# Editing a nanobody against a DUF2384 protein

The target is a DUF2384 domain-containing protein from Gammaproteobacteria, and the sequence here may be just one domain of it. The binding site is mostly helical, with a short loop, and mixes nonpolar and charged side chains.

Target sequence: MNYAHTVAKPDPADVLGKSTLNAGRHLGLSAEQVGEIIGRGRTSITRNGIDPTSKAGDLAMLLVRLYRSVHTLMGGDDANIRHFMTTNNRGTQGRPIDQIFRVDGLVRVVSYLDAMRGRA

Starting nanobody: QVQLVESGGGPVEAGGSLRLSCAASGRTDSILAMAWFRQAPGKEREFLSVLFFVVDVTSIADSVKGRFTMSRDPAKITVYLQMNGLKPEDTAVYYCAAKSYLSLGDSTLPEAYDDWGQGTQVTVSS

None of these binders has been made or tested, and every structure and outcome is a prediction. Numbering is sequential along each chain, with no antibody scheme.

In the starting model, the nanobody's CDR1 loop meets target Met61 and Arg65. CDR2 covers a nonpolar surface that includes Val15, Leu16, Pro52 and Met61, while CDR3 runs past Thr53, Asp58 and Arg65. Each trial makes a pair of edits to the parent, the best design so far.

## Trial 1: aspartate 106 to threonine, threonine 108 to serine

In CDR3, Asp106 grazes target Thr53, and Thr108 rests against it. The edits are predicted to be deleterious. Thr106 only brushes Thr53 and Lys55, and Ser108 has no lasting contact. Serine lacks threonine's methyl group, which may cost packing against the target loop.

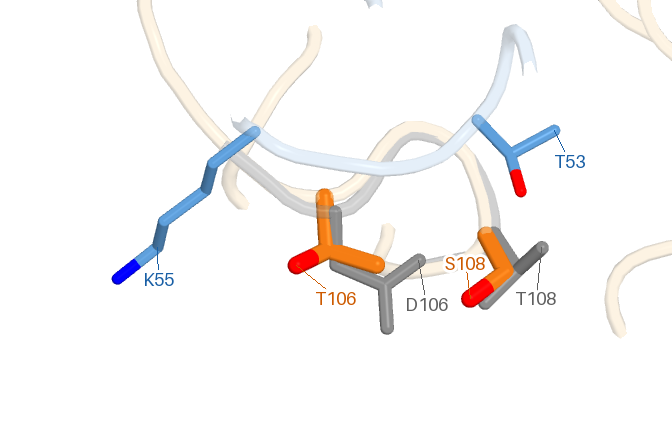
Aspartate 106 to threonine and threonine 108 to serine beside target Thr53 and Lys55, with old side chains gray, new ones orange and target residues blue. Here and below, any dashes link polar atoms that lie close in one sampled model; the description keeps to bonds found in a majority of the models.

## Trial 2: glycine 105 to arginine, threonine 108 to serine

The backbone of Gly105 hydrogen-bonds to target Asp58, and Thr108 lies against Thr53. This pair brings a large predicted loss. Ser108 again loses contact, and Arg105 merely skims Thr53 and Asp58, without the hydrogen bond. Binder Val55 gains contact with target Val64. Despite its complementary charge, arginine may keep the backbone from approaching Asp58 as glycine allows.

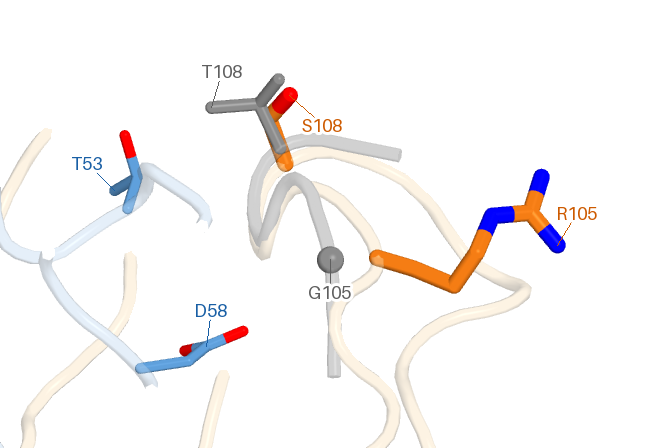
Glycine 105 to arginine and threonine 108 to serine, with target Thr53 and Asp58.

## Trial 3: valine 55 to leucine, threonine 108 to asparagine

Val55 in CDR2 sits against target Leu16, and Thr108 against Thr53. The result is a predicted loss. Asn108 hardly reaches Thr53, while Leu55 adds target Ser19. Nearby, binder Val54 gains Met61, but Phe52 loses Thr53 and Val57 loses Val15. The longer leucine may displace its neighbors.

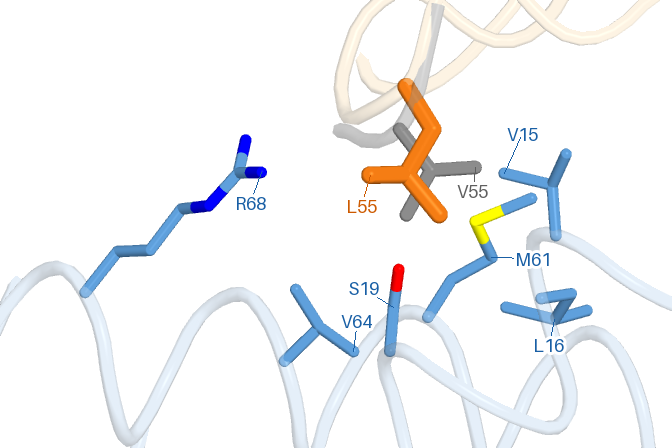
Valine 55 to leucine, with target Val15, Leu16, Ser19, Met61, Val64 and Arg68.

## Trial 4: valine 54 to isoleucine, serine 103 to arginine

Val54 in CDR2 contacts target Val64 and Arg65, and its backbone hydrogen-bonds to Arg68. Ser103 in CDR3 grazes Asp58. The pair is predicted to be beneficial, and both edits enter the parent. Ile54 keeps the hydrogen bond and Arg65 but trades Val64 for Met61. Arg103 still only grazes Asp58. A better nonpolar fit or a positive charge near the aspartate could each contribute.

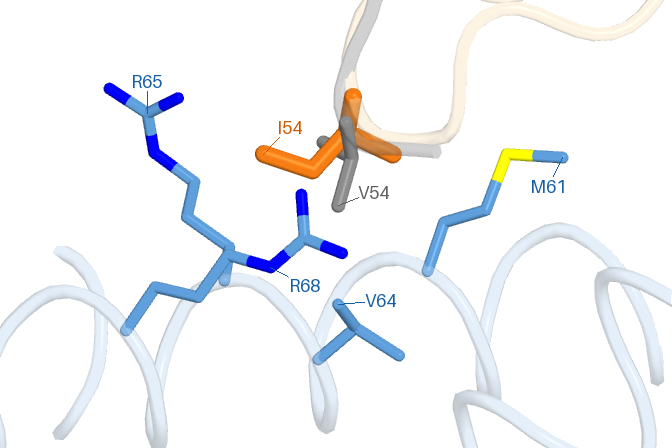
Valine 54 to isoleucine, with target Met61, Val64, Arg65 and Arg68.

## Trial 5: leucine 32 to glutamate, lysine 99 to glycine

Leu32 in CDR1 has no steady contact in this parent, whereas Lys99 in CDR3 forms a salt bridge with target Asp58. The predicted loss is large, and the nanobody can no longer be placed reliably. Removing the lysine while adding a negative charge probably makes this region a poor match for Asp58.

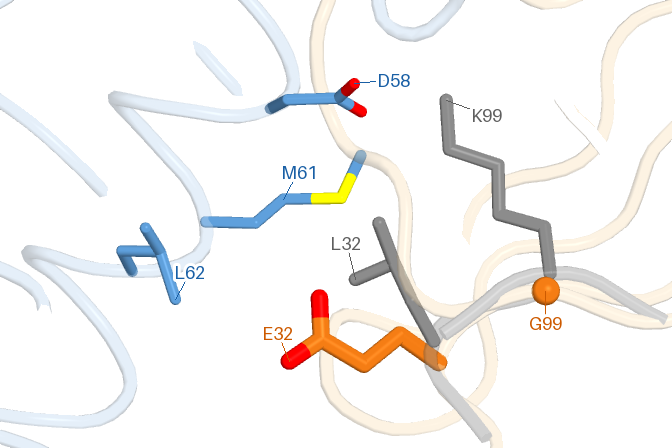
Leucine 32 to glutamate and lysine 99 to glycine, laid onto the parent's pose, with target Asp58, Met61 and Leu62.

## Trial 6: leucine 32 to isoleucine, valine 55 to serine

Leu32 makes no lasting contact, and Val55 leans on target Leu16. These edits are predicted to be strongly deleterious, leaving the binding position uncertain. A small polar serine is plausibly a poor partner for leucine, though the branched Ile32 could also disturb its own loop.

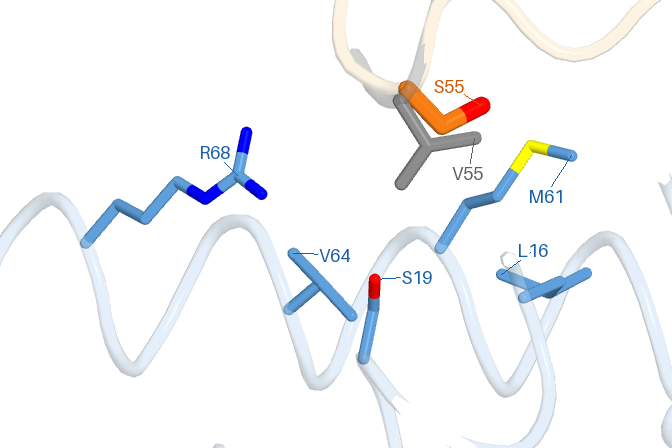
Valine 55 to serine, laid onto the parent's pose, with target Leu16, Ser19, Met61, Val64 and Arg68.

## Trial 7: tyrosine 101 to alanine, aspartate 106 to histidine

In CDR3, Tyr101 lies against target Leu62, and Asp106 brushes Thr53. A loss is predicted. Ala101 scarcely reaches Leu62 and Arg65. His106 picks up target Ser54, and binder Leu102 picks up target Val107, but these contacts apparently do not replace the broad surface of the ring.

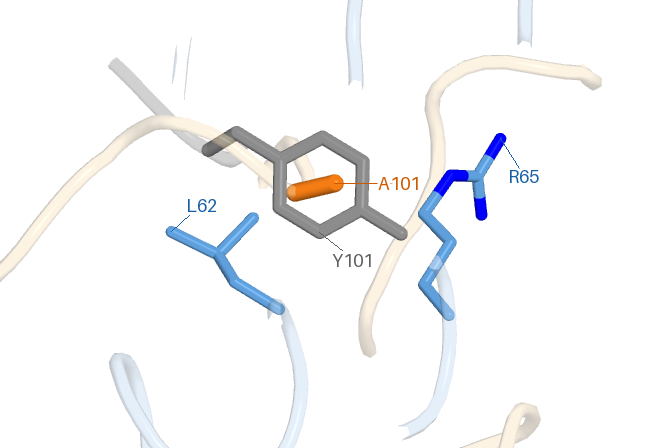
Tyrosine 101 to alanine, with target Leu62 and Arg65.

## Trial 8: leucine 32 to tyrosine, leucine 104 to histidine

Leu32 lacks a steady partner, while Leu104 in CDR3 rests on target Asp58. Together the edits give a large predicted loss. Tyr32 reaches Met61, but His104 makes only glancing contacts with target Asp58, Leu59, Leu62, Val103 and Val107. That mostly nonpolar patch probably suits leucine better than a polar ring, and the bulk of Tyr32 may also matter.

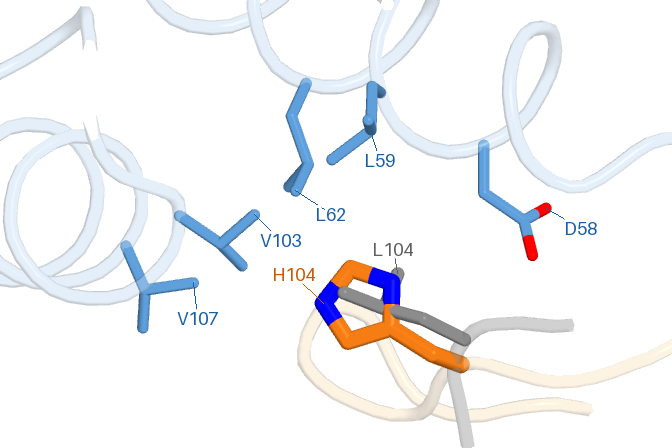
Leucine 104 to histidine, with target Asp58, Leu59, Leu62, Val103 and Val107.

## Trial 9: leucine 32 to asparagine, isoleucine 54 to valine

Leu32 has no stable contact. Ile54 touches target Met61 and Arg65, with its backbone bonded to Arg68. The outcome is a predicted gain, so the parent now carries Asn32, Val54 and Arg103. Asn32 lightly touches Asp58 and Met61. Val54 keeps the hydrogen bond and nestles against Met61, Val64 and Arg68. A compact, neutral amide may suit the border between charged and nonpolar surface, but neither edit is tested alone.

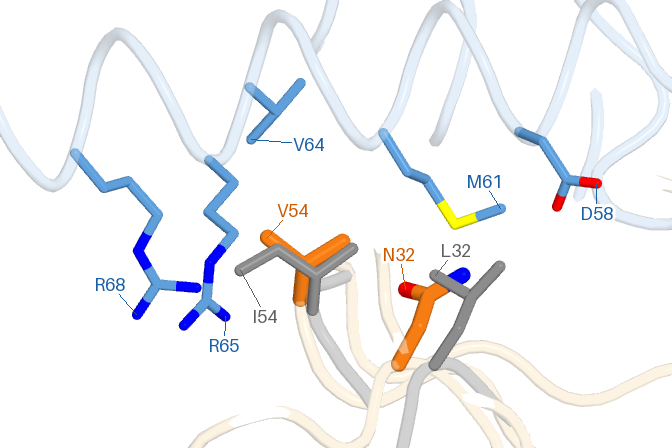
Isoleucine 54 to valine and leucine 32 to asparagine, with target Asp58, Met61, Val64, Arg65 and Arg68.

## Trial 10: phenylalanine 52 to tyrosine, serine 107 to asparagine

Phe52 in CDR2 sits against target Pro52, Thr53 and Met61. Ser107 in CDR3 touches Thr53 and shares a backbone-to-backbone hydrogen bond with it. The pair is predicted to be strongly deleterious. Tyr52 loses Thr53 but hydrogen-bonds to the Pro52 backbone, and Asn107 keeps serine's contacts while adding a bond to Asp58. The contacts explain little here, although the new bonds may not repay the cost of taking polar groups out of water.

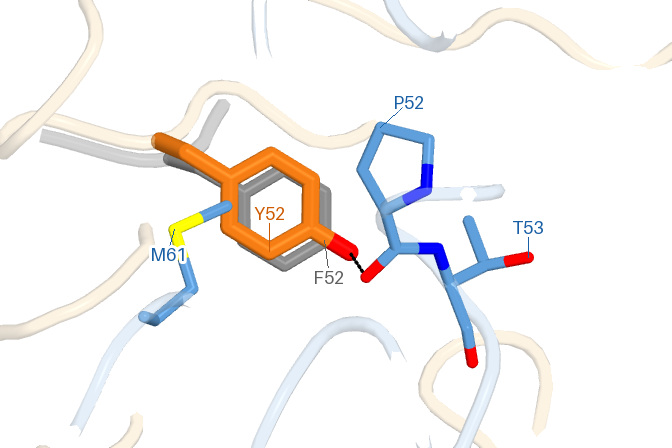
Phenylalanine 52 to tyrosine, with target Pro52, Thr53 and Met61.

## Trial 11: phenylalanine 52 to tyrosine, tyrosine 101 to histidine

Phe52 contacts target Pro52, Thr53 and Met61, while Tyr101 now lies along Arg65 and hydrogen-bonds to it. This trial yields a predicted loss. Both new residues preserve those contacts, and Tyr52 again bonds to the Pro52 backbone. The contacts therefore offer no explanation, but the recurrence of Tyr52 casts suspicion on its hydroxyl.

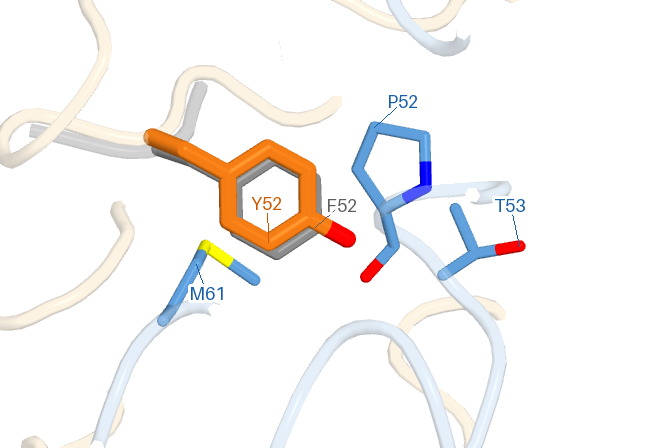
Phenylalanine 52 to tyrosine, beside target Pro52, Thr53 and Met61.

## Trial 12: phenylalanine 52 to tyrosine, valine 55 to threonine

Phe52 covers target Pro52, Thr53 and Met61, and Val55 meets Leu16. A large loss is predicted, with no dependable placement of the nanobody. Threonine has nearly the shape of valine, so each edit mainly introduces a hydroxyl. Added polarity on this nonpolar face is the likely problem.

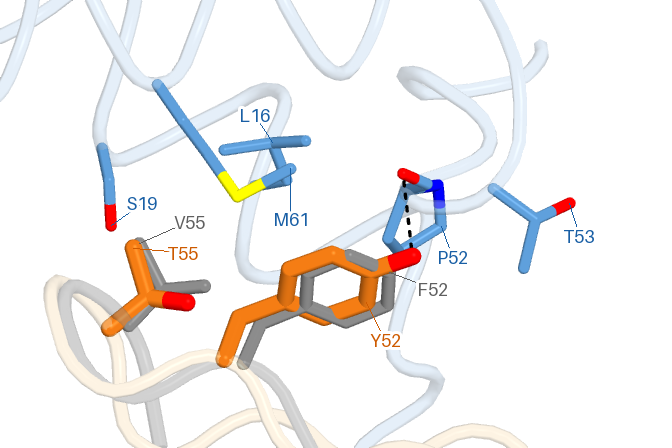
Phenylalanine 52 to tyrosine and valine 55 to threonine, with target Leu16, Ser19, Pro52, Thr53 and Met61.

## Trial 13: phenylalanine 52 to arginine, valine 57 to threonine

Phe52 and Val57 of CDR2 both touch target Pro52. Phe52 also covers Thr53 and Met61, and Val57 covers Pro12 and Val15. The edits are predicted to be highly deleterious, and no trustworthy pose emerges. A charge and a hydroxyl probably find few partners among these largely nonpolar side chains.

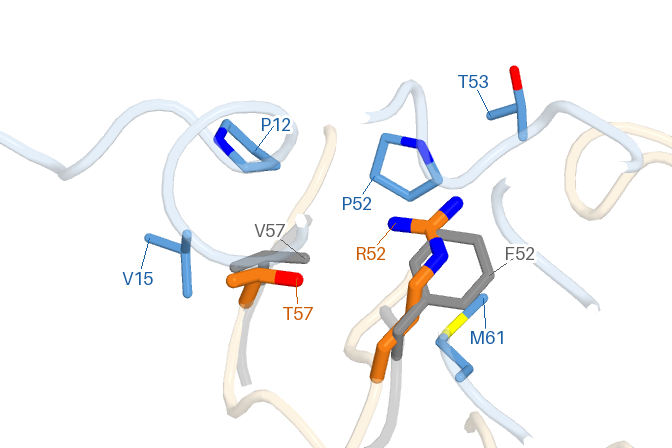
Phenylalanine 52 to arginine and valine 57 to threonine, with target Pro12, Val15, Pro52, Thr53 and Met61.

## Trial 14: valine 54 to isoleucine, leucine 102 to glycine

Val54 contacts target Met61, Val64 and Arg68, while Leu102 in CDR3 only skims target Val107 and Ser111. The pair is predicted to be beneficial, and both edits carry forward. Ile54 adds Arg65 and keeps valine's contacts, including the backbone bond to Arg68. Gly102 just brushes Leu62, but binder Leu104 gains Lys55 and Leu59, and Asn32 settles against Met61.

Glycine may let CDR3 seat more closely. Each direction of the valine and isoleucine exchange has accompanied a predicted gain, so the effect at position 54 may be minor or depend on context.

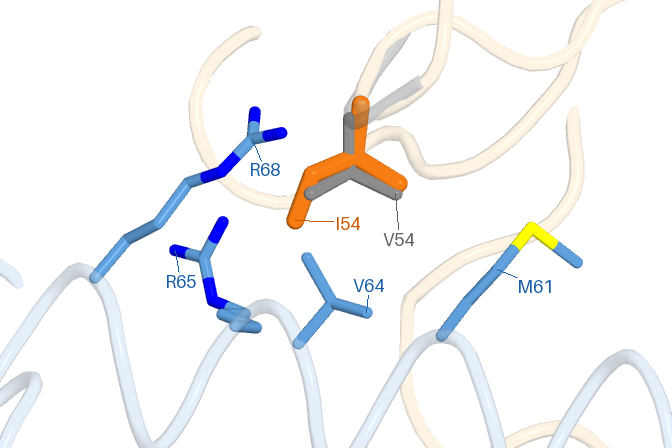
Valine 54 to isoleucine, beside target Met61, Val64, Arg65 and Arg68.

## Trial 15: isoleucine 54 to glutamate, tyrosine 101 to glutamate

Ile54 spans target Met61, Val64, Arg65 and Arg68, and Tyr101 rests on Arg65. The predicted loss is large. Both glutamates form salt bridges with Arg65, and Glu54 also pairs with Arg68. However, Glu101 lies near the like-charged target Asp114, Glu54 and Asn32 lose Met61, and binder Asp29 loses its backbone bond to Arg65. The salt bridges probably cannot offset the repulsion and lost packing.

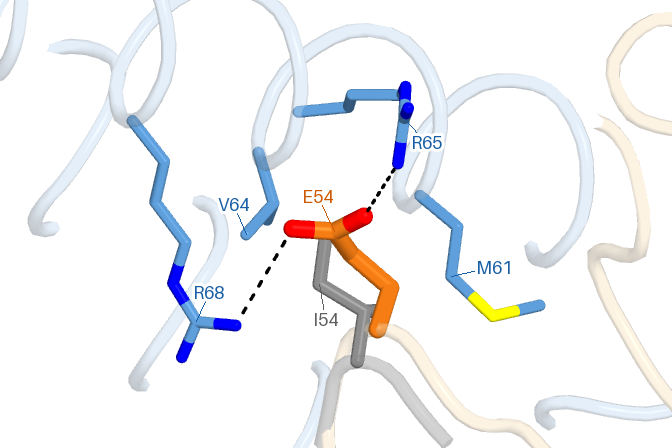
Isoleucine 54 to glutamate, with target Met61, Val64, Arg65 and Arg68.

## Trial 16: valine 55 to leucine, glycine 102 to leucine

Val55 touches target Leu16, and Gly102 grazes Leu62. These edits are predicted to be deleterious. Leu55 adds Ser19 and Leu102 reaches target Val107, but Asn32 loses Met61 and Leu104 loses Lys55 and Leu59. Those contacts arrived with Gly102, which suggests that bulk here holds the loop away. Leu55 may share the blame.

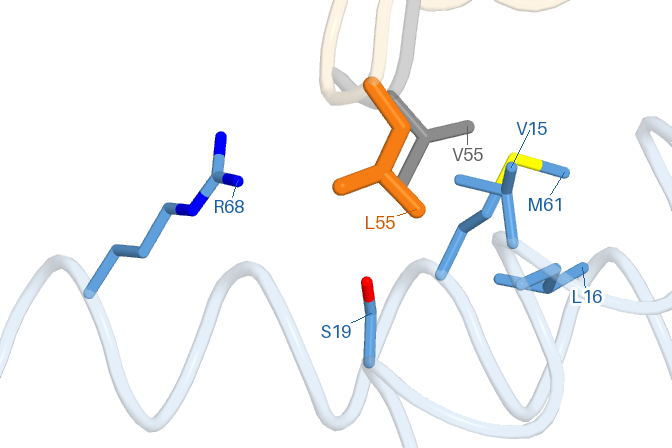
Valine 55 to leucine, with target Val15, Leu16, Ser19, Met61 and Arg68.

## Trial 17: aspartate 29 to isoleucine, valine 57 to tyrosine

Asp29 in CDR1 makes a backbone hydrogen bond to target Arg65, and Val57 fits against Pro12, Val15 and Pro52. The result is a large predicted loss. Ile29 preserves the bond, but Tyr57 retains only Pro12. Binder Tyr101 gains Met61, while Thr108 loses Thr53. The ring is probably too large for valine's niche, and removing a negative charge near Arg65 may add to the cost.

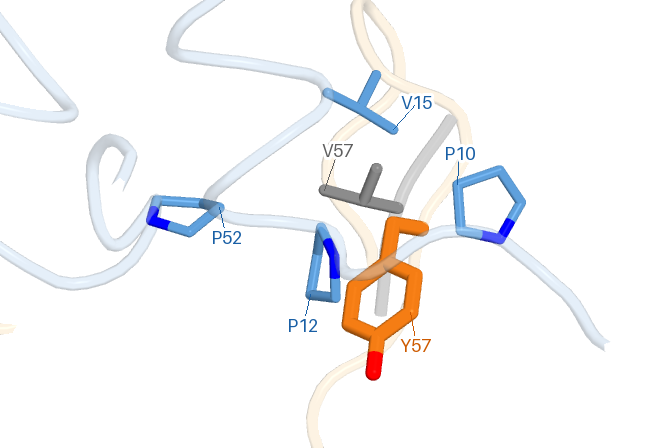
Valine 57 to tyrosine, with target Pro10, Pro12, Val15 and Pro52.

## Trial 18: glycine 102 to serine, leucine 104 to alanine

Gly102 brushes target Leu62, and Leu104 lies across Lys55, Asp58 and Leu59. A loss is predicted. Ser102 skims target Val107, Ala104 hardly reaches Asp58, and Asn32 loses Met61. Alanine is likely too short to fill leucine's place, and serine may restrict the loop.

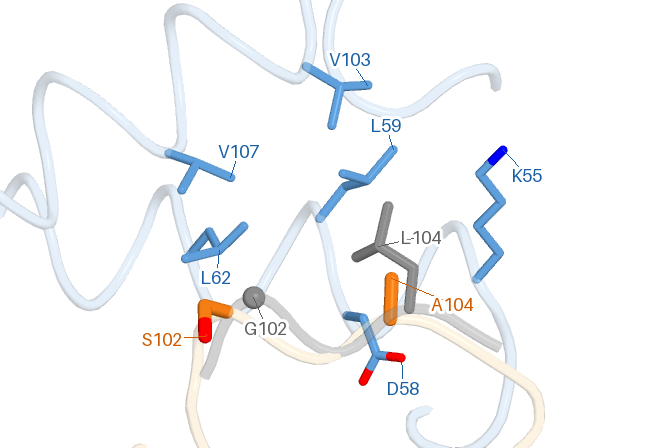
Leucine 104 to alanine and glycine 102 to serine, with target Lys55, Asp58, Leu59, Leu62, Val103 and Val107.

## The resulting design

The best design comes from trial 14. It differs from the start by leucine 32 to asparagine, valine 54 to isoleucine, leucine 102 to glycine and serine 103 to arginine. The overall predicted gain is large, and the interface is modelled with confidence.

Final nanobody: QVQLVESGGGPVEAGGSLRLSCAASGRTDSINAMAWFRQAPGKEREFLSVLFFIVDVTSIADSVKGRFTMSRDPAKITVYLQMNGLKPEDTAVYYCAAKSYGRLGDSTLPEAYDDWGQGTQVTVSS

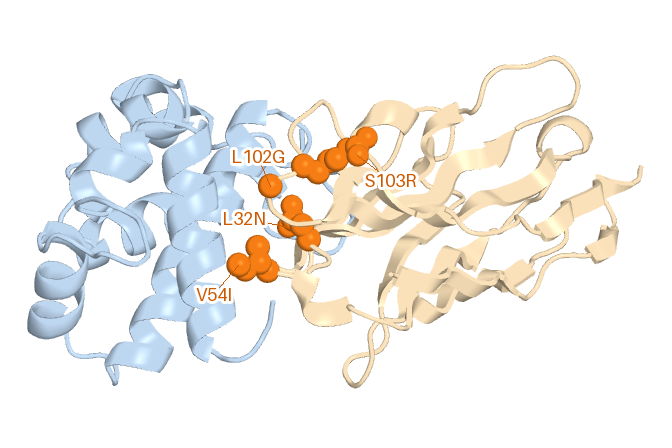
The whole final complex, with the target pale blue, the binder pale orange and side chains that differ from the start as orange spheres.

## What this target wants

Because the edits come in pairs, preferences at single positions are inferences. The predictions favor a closely fitted, nonpolar CDR2: phenylalanine at 52 against target Pro52 and Met61, valine at 55 against Leu16, and valine at 57 among Pro12, Val15 and Pro52. Position 54 takes isoleucine or valine, with its backbone bonded to Arg68.

Around target Asp58, they favor the Lys99 salt bridge, the Gly105 backbone bond and a full-length leucine at 104. Tyr101 and the Asp29 backbone engage target Arg65, while Ser107 and Thr108 hold Thr53. Asn32, Gly102 and Arg103 accompany predicted gains, with the glycine apparently making room for its neighbors.

The predictions disfavor hydroxyls, charges or extra bulk at binder positions 52, 55 and 57, shorter side chains at 101, 104 and 108, and glutamates facing the target's arginines. At this site, a new hydrogen bond or salt bridge is not expected to make up for lost nonpolar fit.